Substitutions in an antibody Fv modelled against competence protein ComFB

The starting design was an antibody Fv posed against competence protein ComFB from a Bacillota bacterium, with heavy-chain loops along an acidic stretch and light-chain residues against a helical face. All structures and binding effects reported here came from computation, not measurement.

Target sequence, possibly one domain of the protein: MHIRNAMEIVVRANLEEIVQHGDKYGVEDICTCERCLLDIMALALNKLPPRYVVCDQGEAYVRSSALDQQFKVDTLFAVLNAVRVVQANPRH

Starting design: VH: QVQLKESGPDLVQPSQTLSLTCTVSGFSLTDYRIHWVRQPPGKGLEWVGTLSGRGRTYYNSALKSRLSISRDTSKNQVFLKLSSLETEDTAMYYCTRMLMVPEPDHERDYWGQGTSVTVSS VL: DIQMTQTTSSLSASLGDRVTFSCRASQDIDDHLNWYQQKPDGTVKLLIFYAIVLESGVPSRFSGSGSGTDYSLTIANLEQEDFATYFCQQSDDYPYTFGSGTKLEIK

Predicted structure:
């Protein structure tokens, strides 16, 4: 049993969507190396309010965020901004 | 300041090729997508095509066979060519940088003023 | 292609009124819905993007709502400058498509 920032799951899901469908989000040729992906996640997470939960056996579910349209917008925009920042200055 | 300005002929004849130029300033064409949008008189807006920051083109399927979009990044210009003109191509033509990625402290969407094109014999 | 439907071609309202514009997509566009204002002189301005987000410089009397296939734009406390034509537009997939527009006229 441990605590985890449930926003890691949400940010990862947004990043995966943006990487797969970059044209929809106005971004192209996102570097998918481990360093760039982790840099993007870290930048996005640092711009978002954390949602710490107690995890039993490693799974966390953020049910209330699925109904909050403003949270979905804020998360998407934090991830998109992080993609733009890392894409301009990759560390690889 | 981000700006887009359309230029080109205001009167062209059927079967000729329309050549329009969008001149941009305040940003790099390699960083943003540019869209062409047109509006026939008294009608709604119609997306014509898009040029991405990496140079990829996307065209309205109804126009694709007659349409070419290109750029010269060193001159900050995007070009629209529409061949085999018909009177139905009469419209106001806009170039625009539509928002898809957040930009700190800047407006996200910018439109040119438009240029009027009449296709008439 | 994703069709965008604005069934009302015109609305009449008075200064100070609240009006709501409707827009329907032919498929789920995942909140990739934008609202534009076109003034009579042809000037086009983005008001709302991603269904609910107000563009910089747009007064707070404008708001967007909806999800999936059904979207709305609401203007509270109408002012003289708000009498214009309003278009919805989807940016979920190419080709990007616009609704036919709803003209807001002074009563």
């Amino acid at each position: 049993m441990h605590i985890r920032n449930a926003m890691e799951i949400v940010v990862r899901a947004n990043l995966e969507e943006i990487v797969q469908h970059g044209d929809k989000y106005g971004v192209e040729d996102i570097c998918t190396c481990e360093r760039c992906l982790l840099d993007i996640m870290a930048l996005a997470l640092n711009k978002l309010p954390p949602r710490y939960v107690v995890c039993d056996q490693g799974e966390a579910y953020v049910r209330s965020s699925a109904l909050d349209q403003q949270f979905k917008v804020d998360t998407l925009f934090a991830v998109l901004n992080a993609v733009r920042v890392v894409q301009a200055n990759p560390r690889h | 300041q981000v700006q887009l300005k359309e230029s080109g002929p205001d009167l062209v004849q059927p079967s000729q090729t329309l050549s329009l130029t969008c001149t941009v300033s305040g940003f790099s064409l390699t960083d943003y997508r540019i869209h062409w949008v047109r509006q026939p008189p008294g009608k709604g807006l119609e997306w014509v095509g898009t040029l991405s920051g990496r140079g990829r083109t996307y065209y309205n399927s109804a126009l694709k066979s007659r349409l070419s979009i290109s750029r010269d990044t060193s001159k900050n210009q995007v070009f629209l060519k529409l061949s085999s003109l018909e009177t139905e191509d009469t419209a106001m033509y806009y170039c625009t940088r539509m928002l898809m990625v957040p930009e700190p402290d800047h407006e996200r969407d910018y439109w040119g003023q438009g240029t009027s094109v009449t296709v008439s014999s | 292609d994703i069709q965008m439907t604005q069934t009302t071609s015109s609305l009449s309202a008075s200064l100070g009124d609240r009006v709501t514009f409707s827009c329907r997509a032919s498929q789920d566009i995942d909140d990739h819905l934008n609202w534009y204002q076109q003034k009579p002189d042809g000037t086009v301005k983005l008001l709302i993007f991603y269904a609910i987000v107000l563009e910089s410089g747009v007064p707070s009397r404008f708001s967007g709502s909806g999800s999936g296939t059904d979207y709305s734009l609401t203007i509270a406390n109408l002012e003289q400058e708000d009498f214009a034509t309003y278009f919805c537009q989807q940016s979920d997939d190419y080709p990007y498509t616009f609704g036919s527009g709803t003209k807001l006229e002074i009563k």

Numbering runs sequentially along each chain and follows no antibody scheme. H: and L: mark the binder's heavy and light chains, and unprefixed residues belong to the target.

CDR-H1 and CDR-H2 faced D23 and the loop residues E28 and D29, while CDR-H3 reached Y25, F77 and R84. CDR-L2 lay against the helix carrying Q69, V73, L76 and F77, and CDR-L1 and CDR-L3 met K24. Each variant was compared with the reference, the best design up to that point, initially the starting design.

1. The H:Y58R/H:E103L variant's predicted grip on the target was tighter than before. In CDR-H2, H:Y58 had packed and hydrogen-bonded against D23, and the arginine formed a salt bridge there. In CDR-H3, H:L103 gave up the glutamate's salt bridge to R84 but nestled against F77, L80, N81 and R84, while H:E107 took over the charge pairing. H:V101 replaced H:P102 against F77, and L:D30 paired with K72. Better charge matching and nonpolar burial were both plausible contributors. This variant became the reference.

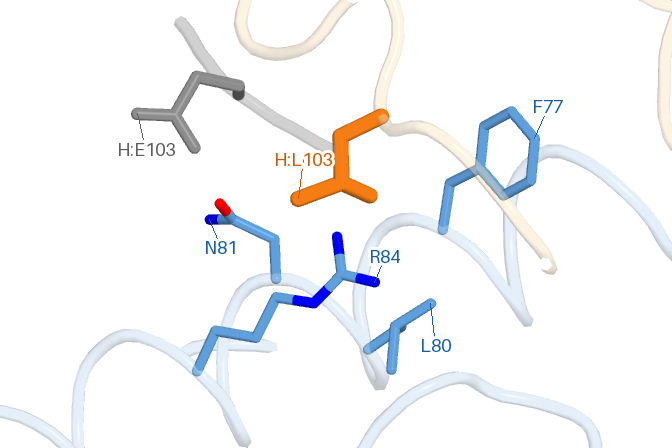
H:E103L beside F77, L80, N81 and R84, with the old binder laid onto the new pose, the old side chain in gray, the new in orange and target residues in blue. Dashes in these pictures mark polar contacts in a single prediction; some don't hold up in repeat predictions, and the text doesn't count them.

2. For H:G53T/H:P102E, the computed verdict was much worse. Position H:53 in CDR-H2 only grazed E28 before and after, and H:E102 in CDR-H3 merely brushed F77 and R84. H:R33 exchanged its salt bridge with D23 for a hydrogen bond to that residue's backbone. Glycine and proline have unusual backbone preferences, so replacing them may have disturbed the loops.

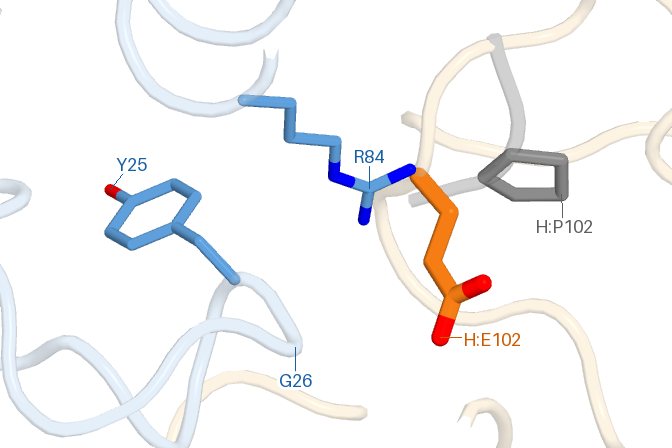
H:P102E with target residues Y25, G26 and R84.

3. What H:P102F/L:Y50D did to predicted binding was weaken it sharply. The proline had scarcely reached F77, whereas L:Y50 in CDR-L2 had rested on V73 and L76. The variant could not be placed reliably, so its contacts were unknown. A carboxylate would be expected to suit that nonpolar patch poorly, although the lost proline could also have mattered.

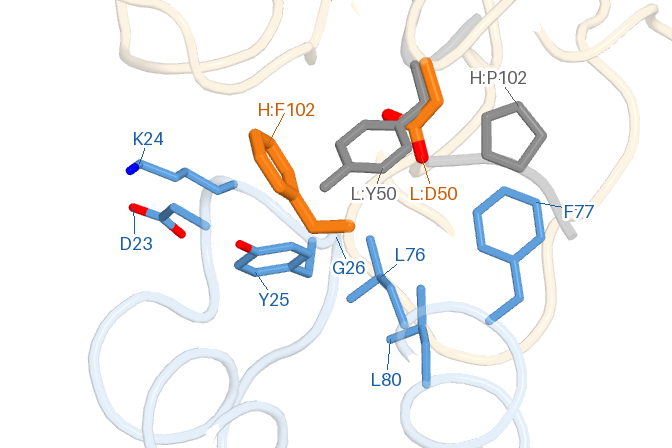
H:P102F/L:Y50D laid onto the earlier design's pose, with D23, K24, Y25, G26, L76, F77 and L80.

4. With H:R54K/H:R56K, the binder was predicted to bind the target less readily. In CDR-H2, H:K54 kept the salt bridge to D29 but lost the arginine's packing and backbone hydrogen bond with E28. H:R56 had bridged E28 and D29, whereas the lysine made no lasting contact. Charge alone appeared insufficient, perhaps because arginine's broad guanidinium group spans neighbouring carboxylates more easily.

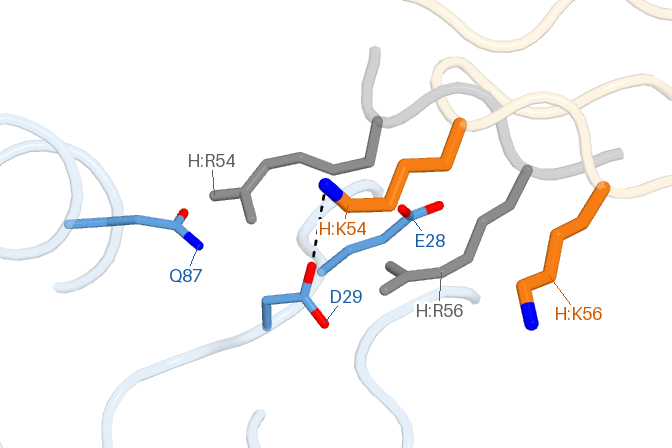
H:R54K/H:R56K with target residues E28, D29 and Q87.

5. H:P104I/L:H32M gave a much poorer predicted binder. H:P104 in CDR-H3 had lain against F77, but isoleucine only skimmed N81. In CDR-L1, methionine kept the histidine's contact with K24 and lost Y25. L:D30 gained a salt bridge to K24 but also approached the like-charged E17. Compact rings may have fitted against the target's aromatic residues better than their replacements.

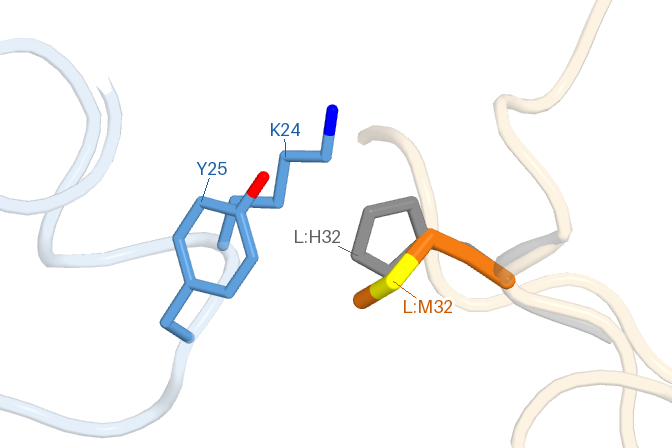
L:H32M with target residues K24 and Y25.

6. H:R56D/L:S91K was predicted to leave the binder far less able to bind. The aspartate abandoned the salt bridges to E28 and D29, as expected for a negative charge near an acidic loop. Position L:91 in CDR-L3 stayed at the fringe of K24, now with a like charge. New contacts from H:R33 to E28 and L:D92 to K24 came with the loss of those from H:S52 to E28 and L:Y94 to D23.

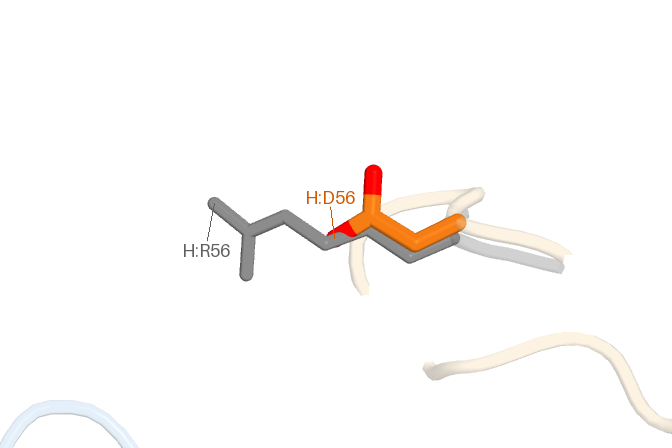
H:R56D with the old binder laid onto the new pose and no target residue close enough to draw.

7. The modelled grip of H:S52N/H:P104M was looser than the reference's. Asparagine in CDR-H2 preserved the serine's hydrogen bond to E28 and added packing. H:R33 also reached E28, but H:R54 lost its packing there and H:R56 its salt bridge, suggesting competition for limited space. Methionine at H:104 did not maintain the proline's contact with F77.

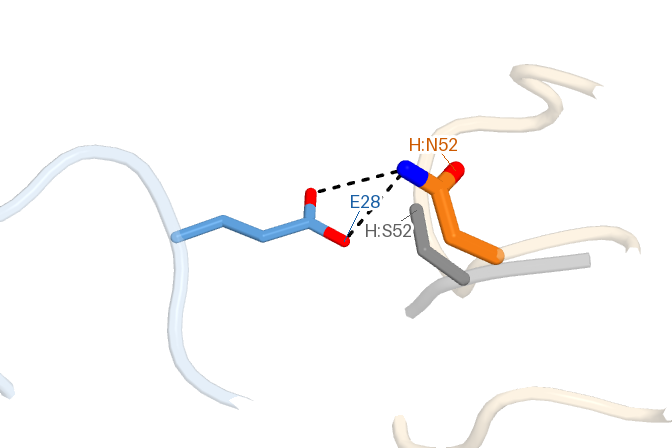
H:S52N with target residue E28.

8. In brief, H:R56N/H:R58W was far worse in prediction. H:N56 only grazed E28, and H:W58 lay against D23 without the arginine's salt bridge. H:R33 gained a pairing with E28, while L:Y94 left D23. Removing positive charge from CDR-H2 probably left the acidic patch poorly complemented.

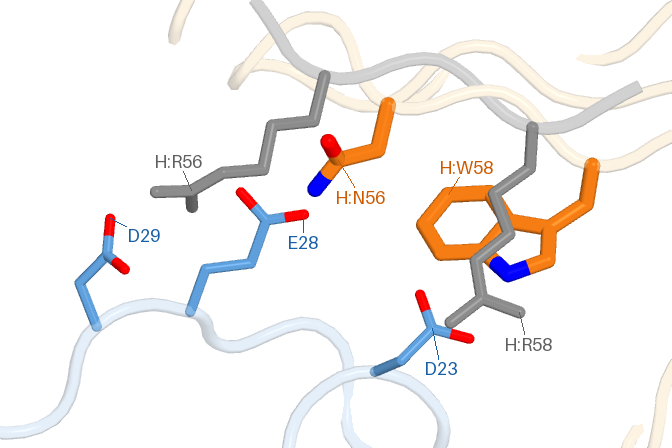
H:R56N/H:R58W with target residues D23, E28 and D29.

9. The computed effect of H:L103F/H:P104M was to weaken binding greatly. Phenylalanine retained N81 and R84 but lost the leucine's contacts with F77 and L80. H:M104 also left F77 and only brushed N81. This part of CDR-H3 seemed to need a particular shape as well as nonpolar character.

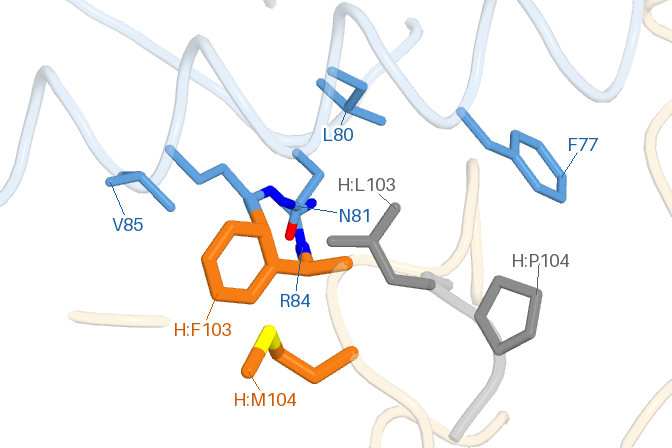
H:L103F/H:P104M with target residues F77, L80, N81, R84 and V85.

10. Carrying H:G53K/L:Y50V, the binder was expected to engage the target less readily. The lysine added a hydrogen bond to the G26 backbone, along with packing and a backbone hydrogen bond at E28. H:R33 paired with E28, while H:R54 stopped packing there. The short valine hardly reached V73 and L76, and the loss of the tyrosine's coverage may have outweighed the heavy-chain gains.

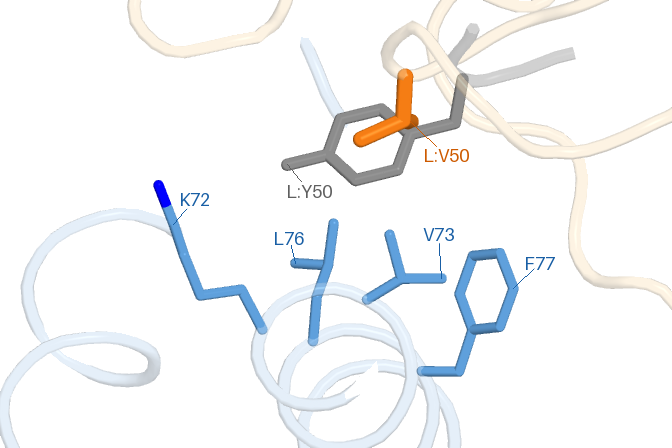
L:Y50V with target residues K72, V73, L76 and F77.

11. H:S52R/L:D31N yielded a weaker predicted binder. H:R52 replaced the serine's hydrogen bond with salt bridges to D23 and E28, and H:R33 gained contacts at D23. However, H:R56 lost E28 and D29, and H:R54 no longer packed against E28. In CDR-L1, the neutral L:N31 hydrogen-bonded to Q69 but lacked the aspartate's salt bridge to K72. The extra arginine appeared largely to redistribute contacts.

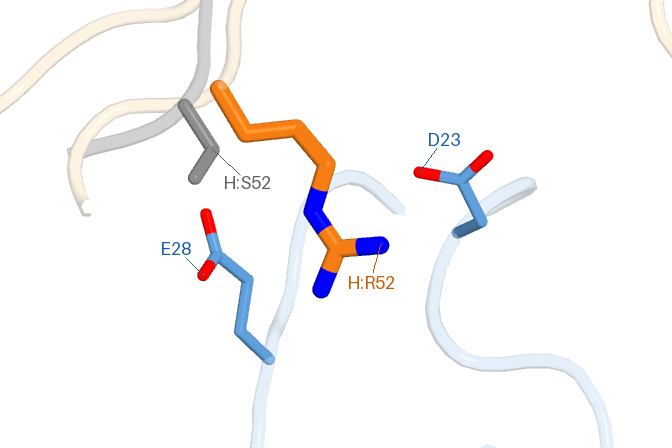
H:S52R with target residues D23 and E28.

12. H:V101M/L:Y50W was predicted to leave the binder much less able to hold the target. Methionine in CDR-H3 kept the valine's contacts with Y25 and L80 but lost F77. Tryptophan covered V73 and L76, as tyrosine had. These modest changes did not account well for so large a drop, although the bigger side chains may have fitted poorly.

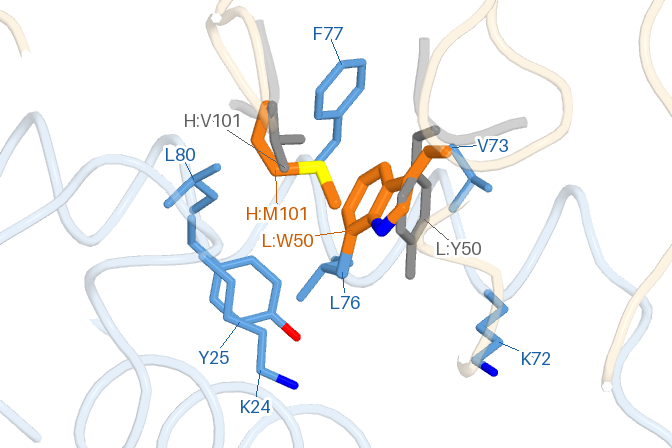
H:V101M/L:Y50W with target residues K24, Y25, K72, V73, L76, F77 and L80.

13. The H:R58/H:L103 background with L:H32E/L:F49R added had a far looser predicted grip. L:E32 gained a salt bridge to K24 but, like the earlier methionine, lost Y25. The framework residue L:F49 had leaned on F77, whereas arginine found no stable partner, although H:P102 moved onto F77. The new charge pair apparently could not make up for the lost ring contacts.

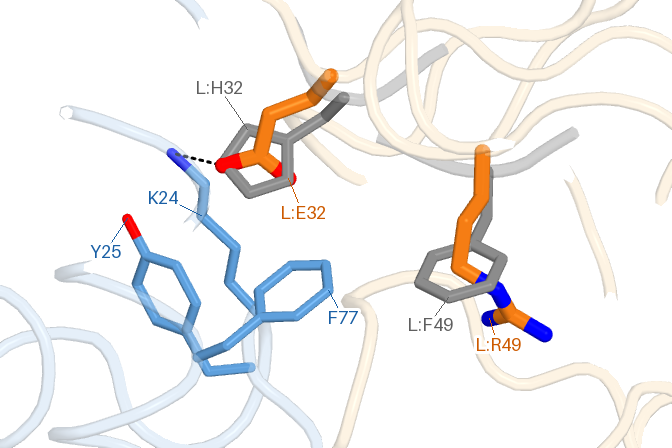
L:H32E/L:F49R with target residues K24, Y25 and F77.

14. For H:S52R/L:D31Y, the prediction in a word was worse. H:R52 again bridged D23 and E28, and H:R54 again lost its packing on E28, but H:R56 kept its partners and H:R33 reached G26 and E28. L:Y31 lay against Q69 and K72 without a salt bridge. Since this variant and variant 11 shared H:S52R and both removed the charge at L:31, either change could have been responsible.

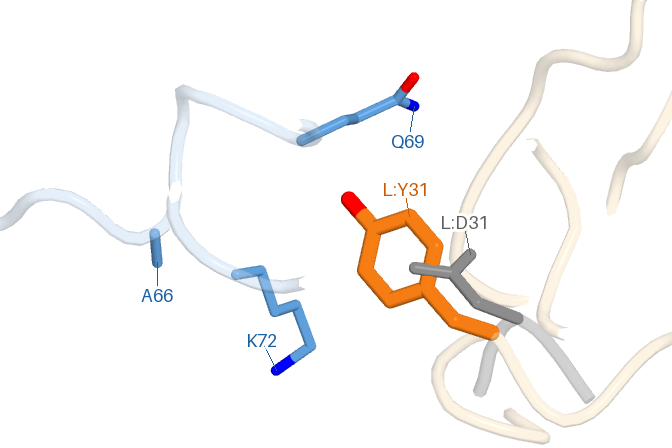
L:D31Y with target residues A66, Q69 and K72.

15. What H:S52E/L:Y50G did to modelled binding was weaken it severely, and no trustworthy pose emerged. The substitutions put a negative charge where serine had hydrogen-bonded to E28 and removed the ring covering V73 and L76. Repulsion and lost packing were both plausible, but there were no reliable contacts to distinguish them.

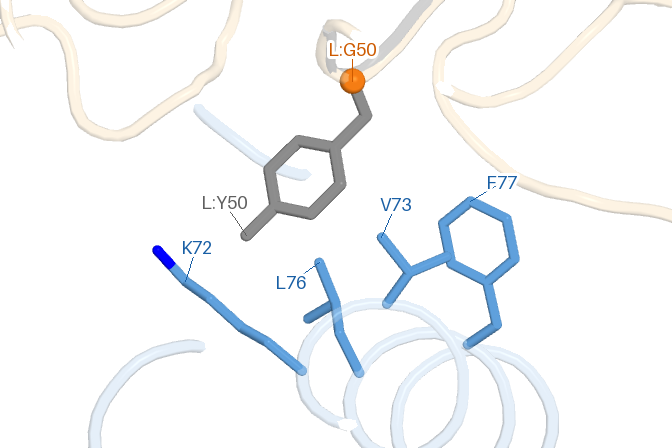
L:Y50G in the variant laid onto the earlier design's pose, with K72, V73, L76 and F77.

16. With H:R108K/L:Y94T, the binder was predicted to bind the target more readily. Neither arginine nor lysine at H:108 in CDR-H3 made a persistent target contact. In CDR-L3, threonine gave up the tyrosine's packing against D23. The contacts therefore did not explain the gain. This variant became the reference.

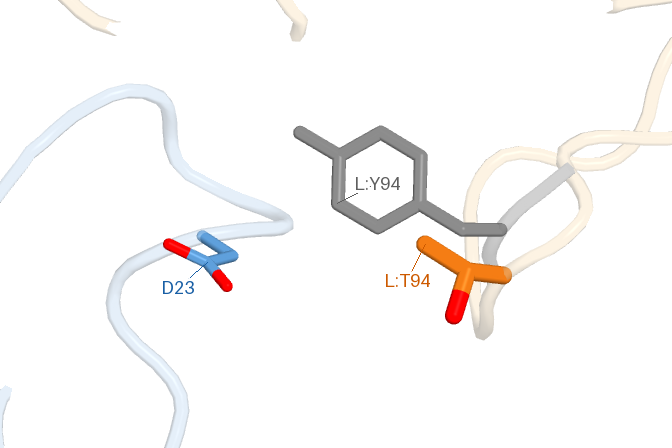
L:Y94T with target residue D23.

The best design overall was variant 16, which carried H:Y58R/H:E103L/H:R108K/L:Y94T. Its interface was modelled with confidence, and its predicted binding was far better than that of the starting design.

Final design: VH: QVQLKESGPDLVQPSQTLSLTCTVSGFSLTDYRIHWVRQPPGKGLEWVGTLSGRGRTRYNSALKSRLSISRDTSKNQVFLKLSSLETEDTAMYYCTRMLMVPLPDHEKDYWGQGTSVTVSS VL: DIQMTQTTSSLSASLGDRVTFSCRASQDIDDHLNWYQQKPDGTVKLLIFYAIVLESGVPSRFSGSGSGTDYSLTIANLEQEDFATYFCQQSDDTPYTFGSGTKLEIK

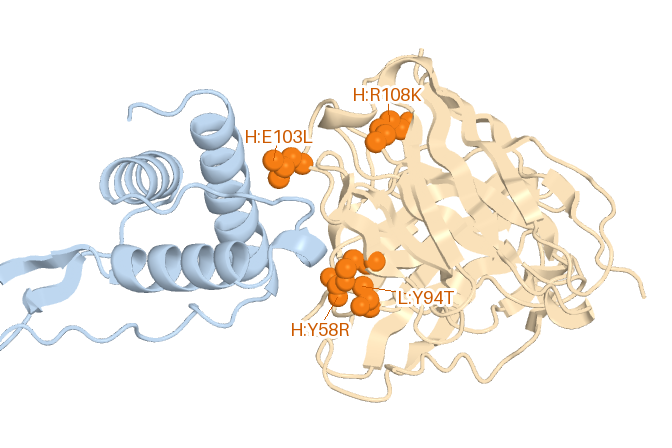
The whole final complex, with the target in pale blue, the binder in pale orange and side chains that differ from the start as orange spheres.

Because substitutions were always made in pairs, the preferences of individual positions remained inferences. At the acidic patch of D23, E28 and D29, the predictions favored arginines at H:33, H:54, H:56 and H:58, with a small hydrogen-bonding serine at H:52. At the target's basic residues they favored carboxylates: L:D92 for K24, L:D30 and L:D31 for K72, and H:E107 for R84.

On the nonpolar surface of Y25, V73, L76, F77 and L80, the predictions favored closely fitting side chains: H:M100, H:V101, H:L103 and H:P104, the rings of L:H32, L:F49 and L:Y50, and the branched L:I52 and L:V53. They disfavored variants that replaced the CDR-H2 arginines, even with lysine, put acids near E28 and D29, or added charge or bulk at the nonpolar face. Variants that removed the charge of L:D31 or replaced H:S52, H:G53, L:Y50 or the CDR-H3 prolines were also predicted to bind less well, even when they gained contacts.